# A nanobody against an Enterobacterales cytoplasmic protein

A surface that mixes charged, polar and oily groups asks a binder to cover the oily parts without leaving the others unpartnered. The site on this target, a cytoplasmic protein from Enterobacterales, posed that problem across helices, strands and loops. Every structure and binding effect described here was predicted by computation, not measured.

Target sequence: MTTHNTVPEYYNLESVYDERINPLMQQIIAICREHYMPMVASFAYENCEEKGHCYCTTALTFEGRHIKEFAEATSVIRGDPLFSAFTVMAGVKGQ

Starting nanobody: DVQLQASGGGSVQAGGSLRLSCVASQNIDLDNDVGWYRQVPGSQRERVALILRGRTYYAGSVEGRFTISRDNAKNSIYLQMNNLKPEDSAVYYCRAFYLAFYWGQGTQVTVSS

Backbone model:
């Protein structure tokens, strides 16, 4: 096992996600859909100086099993202008 | 779960144009990446165009010549390729996200000098 004390800020792990994570995610999604299990998962697979972070976010919800916190987290990650502005305002007000 | 069908490839003279289309079987997740990639046999797949949260990004080798776009009403992603060069010859693949990433089956583009 190799331990790294510092890692580069900029990276591109798109191929790692596609080749190793994505197949596992497809299996996880299938199980969660079969059992109506809400979930959220997000992977920051790239950080590029020009475009910033690339996230892929999977969110499953089902009628009768809505998880408020999952919806709010998803909105923050996706950069929803209304929710993002609300989140920033709440942080400023709570200072 | 999502099926992507890529089309529009073919043979064209250098300096010509082609428009690739990729049709999704379901609504594509607007908050995640959609893109076009290409691969020459024996090489790794190259990302040539990307839509990420409403912004477009291009590989340096195609910038100014290629344009990625999407039509959400038709569940489609497009790649307009202008001023084509022999170096653009490759199999082109679309990639889109709906809960997970999915790939199209590829469409061959051949540019002759």
């Amino acid at each position: 096992m190799t331990t790294h004390n510092t890692v580069p800020e900029y990276y591109n792990l798109e191929s790692v996600y596609d080749e190793r994570i994505n197949p596992l995610m497809q299996q996880i999604i299938a199980i969660c859909r079969e059992h109506y299990m809400p979930m959220v998962a997000s992977f920051a697979y790239e950080n590029c100086e020009e475009k910033g972070h690339c996230y892929c976010t999977t969110a499953l919800t089902f009628e009768g099993r809505h998880i408020k916190e999952f919806a709010e987290a998803t909105s923050v990650i996706r950069g929803d202008p209304l929710f993002s502005a609300f989140t920033v305002m709440a942080g400023v007000k709570g200072q | 779960d999502v099926q992507l069908q890529a089309s529009g490839g073919g043979s064209v003279q250098a300096g010509g144009s082609l428009r690739l289309s990729c049709v999704a079987s379901q609504n594509i997740d607007l908050d995640n990446d959609v893109g076009w990639y290409r691969q020459v046999p024996g090489s790794q797949r190259e990302r040539v165009a990307l839509i990420l949260r409403g912004r477009t990004y291009y590989a340096g080798s195609v910038e100014g010549r290629f344009t990625i776009s999407r039509d959400n009403a038709k569940n489609s992603i497009y790649l307009q390729m202008n001023n084509l060069k022999p170096e653009d010859s490759a199999v082109y693949y679309c990639r889109a996200f709906y809960l997970a990433f999915y790939w199209g089956q590829g469409t061959q583009v051949t540019v002759s000098s």

Numbering is sequential along each chain and follows no antibody scheme. At the start, the nanobody's R47 and R95 formed salt bridges with an acidic patch around target E14. Its CDR2 loop lay against target K51, while CDR3 reached the strand carrying target C56 to T58. All swaps were made in the nanobody, and each variant was compared with the running best.

## L52A

Predicted affinity fell with L52A. This CDR2 leucine had rested against target K51 and C54, and the alanine variant could not be placed reliably. A methyl group was probably too short to cover that surface.

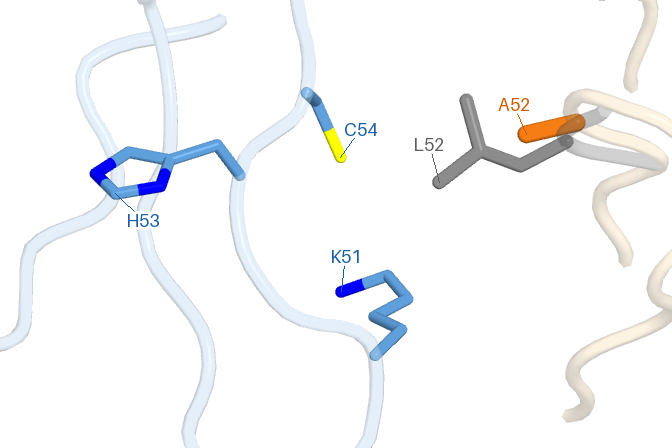
L52A laid onto the earlier pose near target K51, H53 and C54, with the old side chain gray, the new one orange and target residues blue. Only one of the repeated predictions is pictured each time, with dashes for its possible hydrogen bonds; the text goes by what most predictions agree on, which may be fewer bonds.

## F97M

F97M weakened the modelled interaction. The CDR3 phenylalanine had lain against target C56 and T57, whereas methionine yielded no dependable pose. Although also hydrophobic, its flexible chain may have been a poor substitute for the ring's shape.

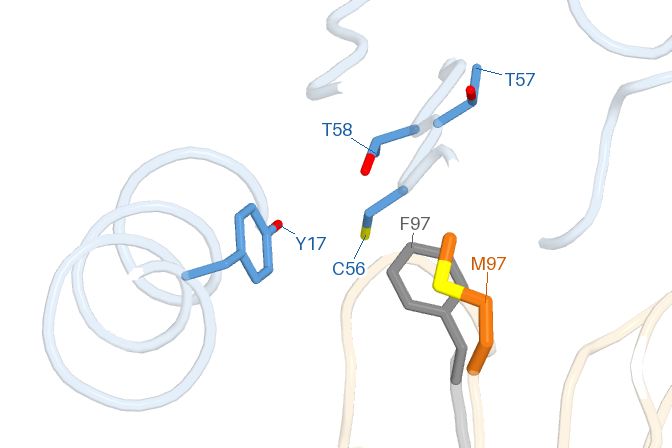
F97M with target Y17, C56, T57 and T58.

## L99Y+A100G

Computed binding went down sharply with L99Y+A100G. In CDR3, L99 had touched target I29, T58 and L60 and hydrogen-bonded to T58 through its backbone, while A100 had grazed target N22, Q26 and I29. The variant's placement was uncertain. Tyrosine may have crowded the site or glycine loosened the loop, but their effects could not be separated.

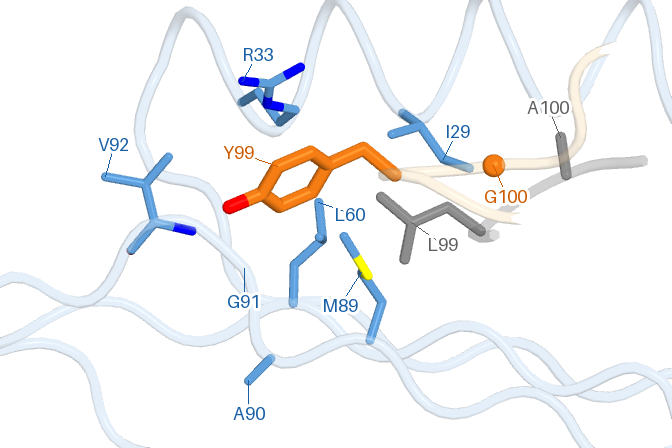
L99Y+A100G near target I29, R33, L60 and M89.

## L99G

With L99G, predicted affinity rose, giving a new running best. Glycine gave up the leucine's packing but kept the backbone hydrogen bond to target T58, suggesting that the main chain mattered more here.

The pose also shifted. Nanobody F101 gained a backbone hydrogen bond to target Q26, and nanobody D33 moved away from the like charge of target E14, although nanobody D29 lost its salt bridge to target R78. The gain may have come from this resettling.

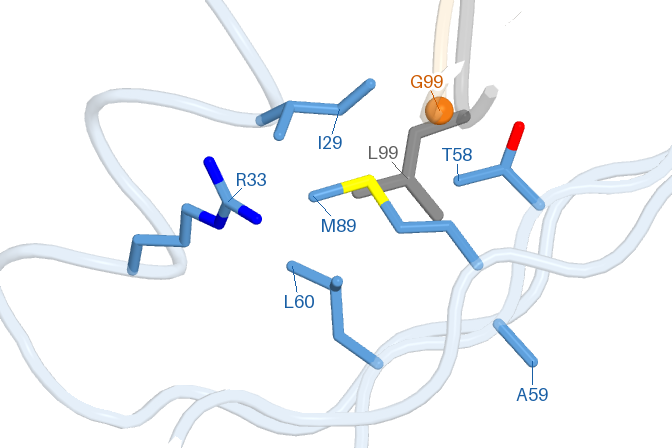
L99G near target I29, T58 and L60.

## Y57F

The modelled interaction grew stronger with Y57F, which joined L99G in the running best. The CDR2 tyrosine had leaned on target K51, and phenylalanine reached E50 and F83 as well. Nanobody N32 and D33 also settled against target A85. The broader contact plausibly helped, though it did not show that the hydroxyl itself had been harmful.

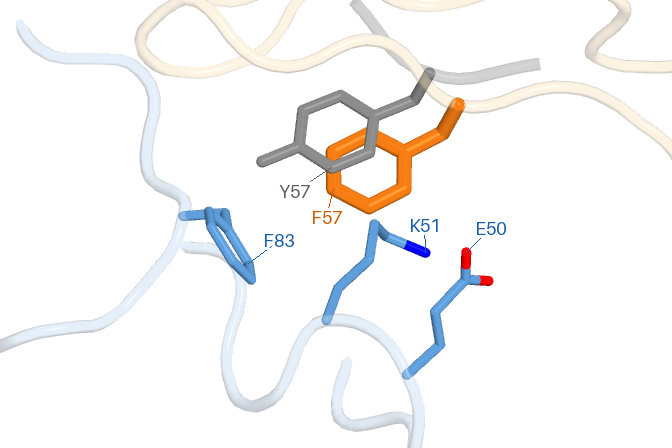
Y57F with target E50, K51 and F83.

## R53G+Y102L

R53G+Y102L raised computed binding, and both swaps were carried forward. R53 in CDR2 had by then been resting on target F83, whereas glycine only brushed P81 and L82. In CDR3, Y102 had grazed target Q26, and leucine made no lasting contact.

Nanobody L52 gained contact with target K51 and nanobody N32 moved from target A85 to S84, while nanobody R55 and F57 left target F83. Nanobody D33 again approached target E14. Smaller side chains may have let the loops reseat, but neither swap could be credited alone.

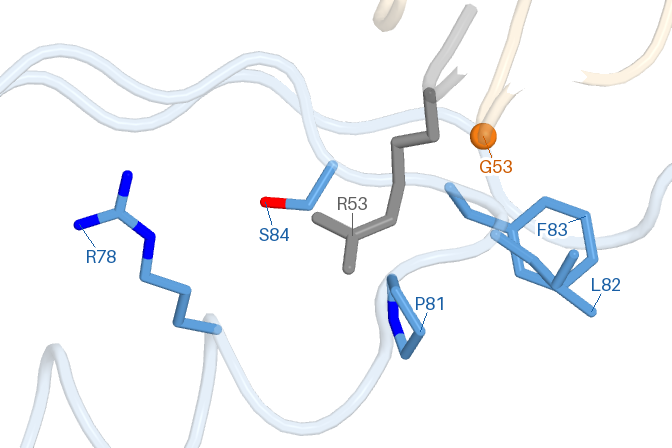
The R53G swap near target P81, L82 and F83.

## L52F

L52F left predicted affinity about level and was not kept. Leucine had touched target K51 and F83, while phenylalanine touched C54 and F83. Given the alanine result, this position seemed to need hydrophobic bulk without demanding one shape.

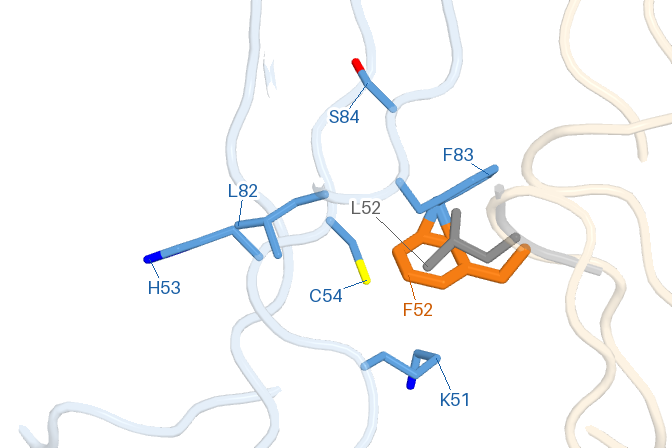
L52F with target K51, C54 and F83.

## R55E

Computed binding went down with R55E. At this CDR2 position, arginine and glutamate both merely skimmed target L82, so the contacts did not explain the loss. Reversing the charge near a partly acidic site may have contributed.

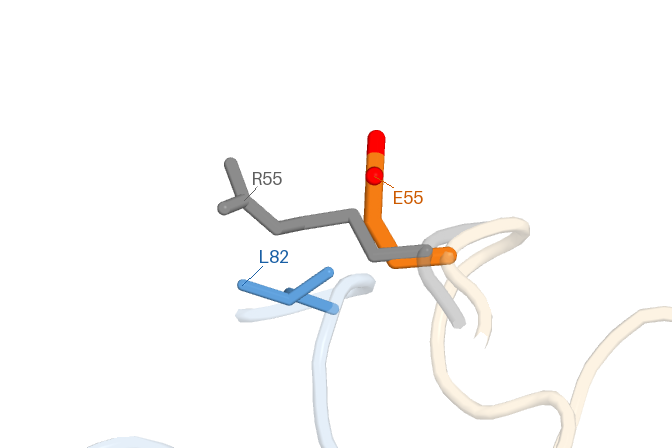
R55E beside target L82.

## R55Y

R55Y made the modelled interaction much weaker. Arginine had only grazed target L82, yet the tyrosine variant had no reliable pose. With both an acid and a neutral ring faring worse, arginine may have contributed through its charge or by supporting the loop.

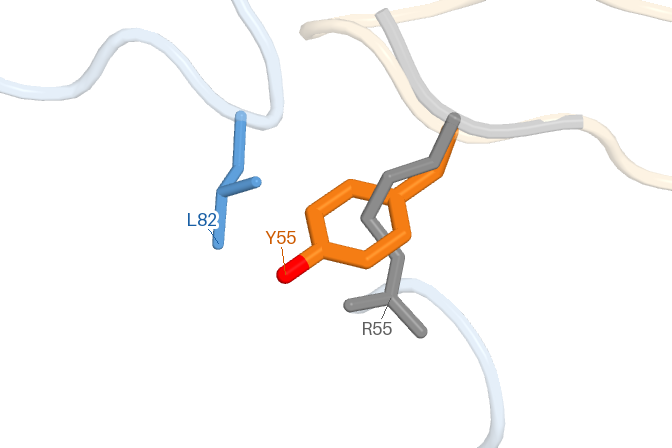
R55Y laid onto the earlier pose beside target L82.

## F57Y

Reverting with F57Y made little difference to computed binding, and phenylalanine stayed. Both rings lay against target E50 and K51. Phenylalanine's earlier advantage may have depended on reaching target F83, a contact already lost in the running best.

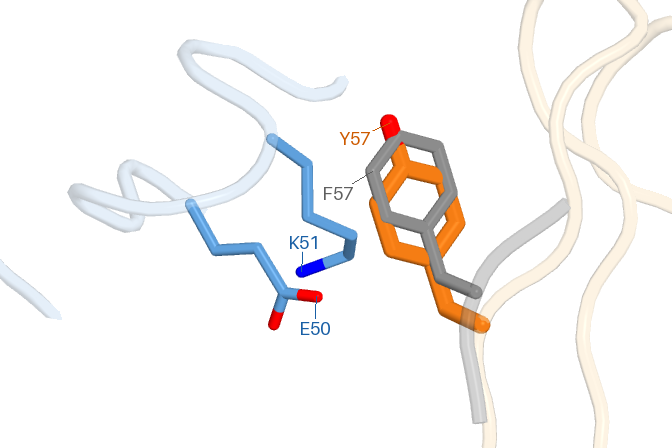
F57Y with target E50 and K51.

## A100Q

Predicted affinity dropped with A100Q. Alanine had sat lightly beside the target helix bearing N22, Q26 and I29. Glutamine pressed against target Q26, while the nanobody's framework residue W103 lost contact with target D18. The longer side chain may have nudged the nanobody off the helix.

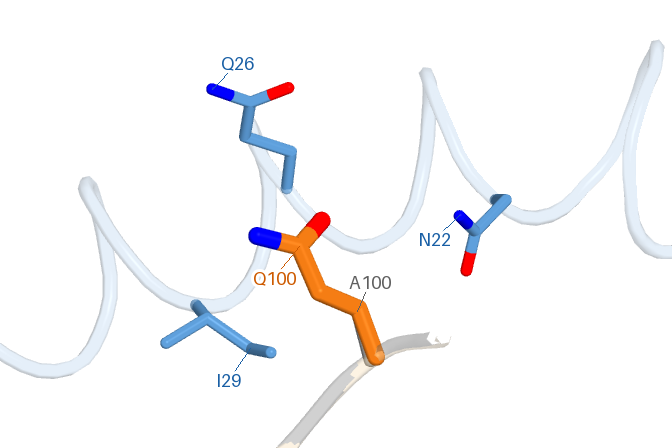
A100Q near target N22, Q26 and I29.

## Q26S+G53Y

Q26S+G53Y sent computed binding steeply down. The nanobody's position 26, in CDR1, had no sustained target contact with either residue. At 53, where glycine had brushed target P81 and L82, tyrosine lay against P81 and hydrogen-bonded to target R78.

Other contacts rearranged: nanobody N32 traded target S84 for a hydrogen bond to the F86 backbone, and nanobody L50 left target K51. The ring may have displaced the loops, although the serine's share was unknown.

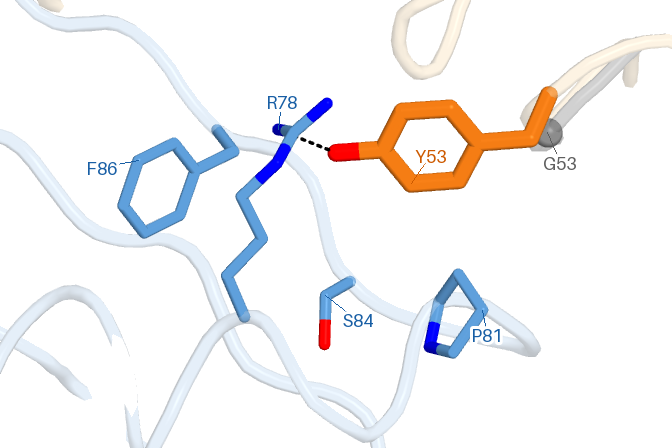
The G53Y swap, with the old binder laid onto the new pose, near target R78, P81, S84 and F86.

## F97W

The modelled interaction weakened greatly with F97W. In the running best, phenylalanine nestled among target C56, T57, A85, F86 and T87. Tryptophan hydrogen-bonded to T87 but lost the packing against both threonines, and nanobody R95 no longer lay against target E14. The larger ring probably fitted poorly, at a cost that a hydrogen bond could not repay.

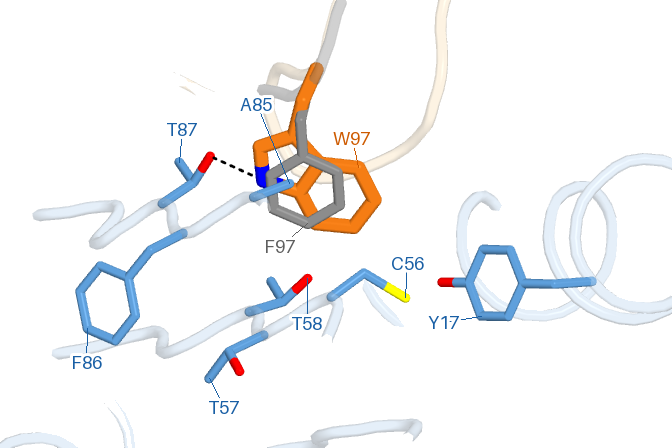
F97W among target C56, T57, A85, F86 and T87.

## G99L

Predicted affinity hardly moved with G99L, so glycine remained. Leucine kept the backbone hydrogen bond to target T58, lost the one to T87, and touched target I29 and R33. Nanobody D1 also gained a salt bridge to target R33. These trades may have cancelled out, and glycine's earlier advantage apparently depended on the surrounding design.

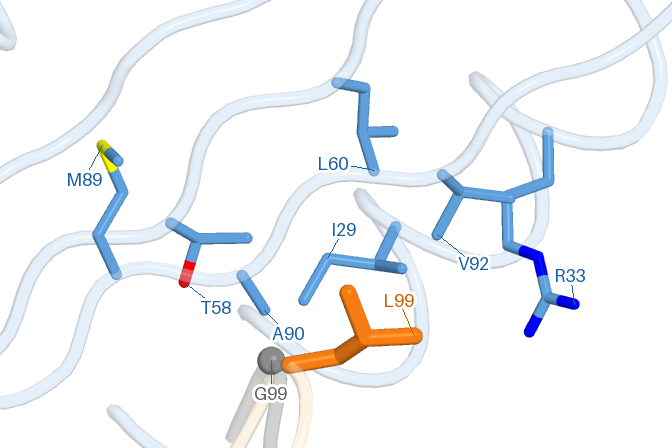
G99L near target I29, R33 and T58.

## D33S

D33S left the modelled interaction essentially unchanged and was not adopted. Like the CDR1 aspartate, serine hydrogen-bonded to target Y45 and touched A85. It also removed the like-charge pairing with target E14, which suggested that this repulsion had cost little.

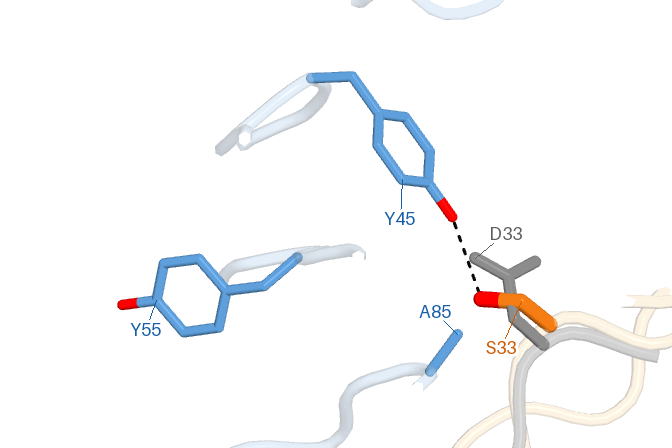
D33S near target Y45 and A85.

## R55S

Computed binding fell a long way with R55S. Arginine's light touch on target L82 gave way to a complex that could not be modelled with confidence. Small, aromatic and acidic replacements had now all done worse, pointing to a role for arginine that its direct contacts did not reveal.

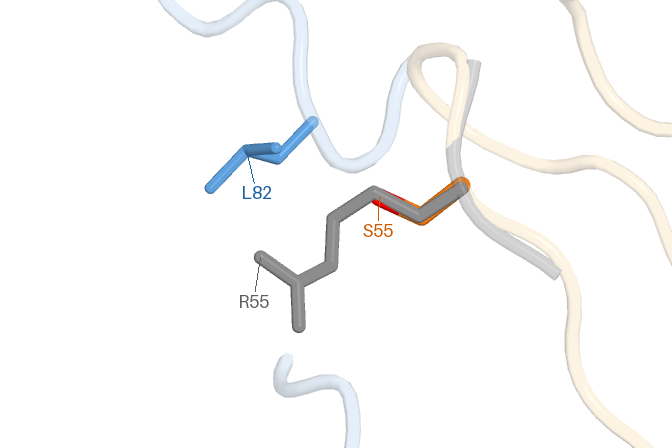
R55S laid onto the earlier pose beside target L82.

## F97L

F97L caused a large fall in predicted affinity. Leucine retained phenylalanine's contacts with target A85 and T87 but lost C56, T57 and F86, and nanobody L50 came away from target K51. Taken with methionine and tryptophan, this suggested that the site required a particular size and shape as well as hydrophobicity.

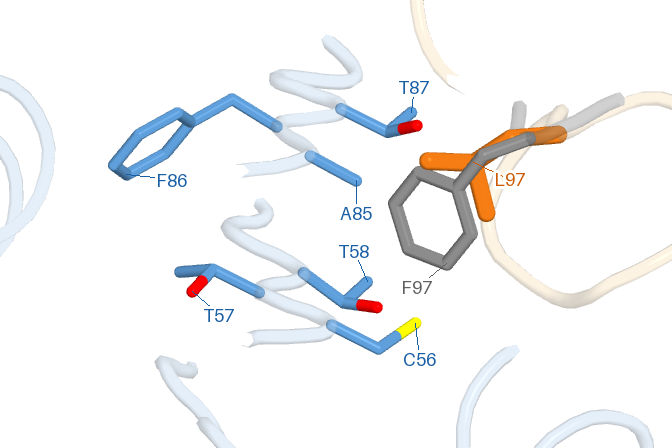
F97L among target C56, T57, A85, F86 and T87.

## The resulting design

The best design carried R53G+Y57F+L99G+Y102L. Its predicted affinity was far higher than that of the start, and its interface was modelled with moderate confidence.

Final nanobody: DVQLQASGGGSVQAGGSLRLSCVASQNIDLDNDVGWYRQVPGSQRERVALILGGRTFYAGSVEGRFTISRDNAKNSIYLQMNNLKPEDSAVYYCRAFYGAFLWGQGTQVTVSS

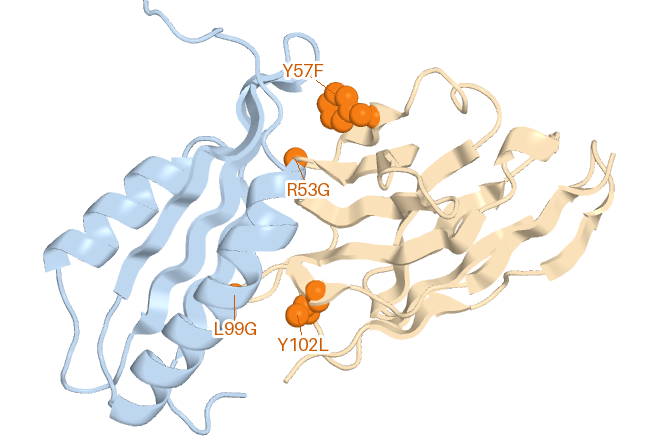
The final complex, with the target pale blue, the nanobody pale orange and side chains that differ from the start as orange spheres.

## What this target wants

The predictions favored phenylalanine at nanobody position 97, bridging the target strands around C56 and F86. They also favored arginine at 55, a sizeable hydrophobic residue at 52 and alanine over glutamine at 100. Either phenylalanine or tyrosine ultimately served at 57, and either aspartate or serine at 33. At 99, glycine and leucine both preserved the backbone bond to target T58. Glycine at 53 and leucine at 102 were supported only as a pair.

Nanobody Y37, R47 and R95 held the acidic patch of target E14, D18 and E46, while nanobody F101 lay against target Y17, Y45 and C56. These were never swapped, so their importance was inferred from contacts alone.

The predictions argued against replacing the nanobody's F97 or R55, trimming 52 to alanine or lengthening 100. They also disfavored tyrosine at 53 or 99, though each was tried only alongside another swap. New contacts were not enough in themselves, since several arrived with rearrangements elsewhere and weaker computed binding.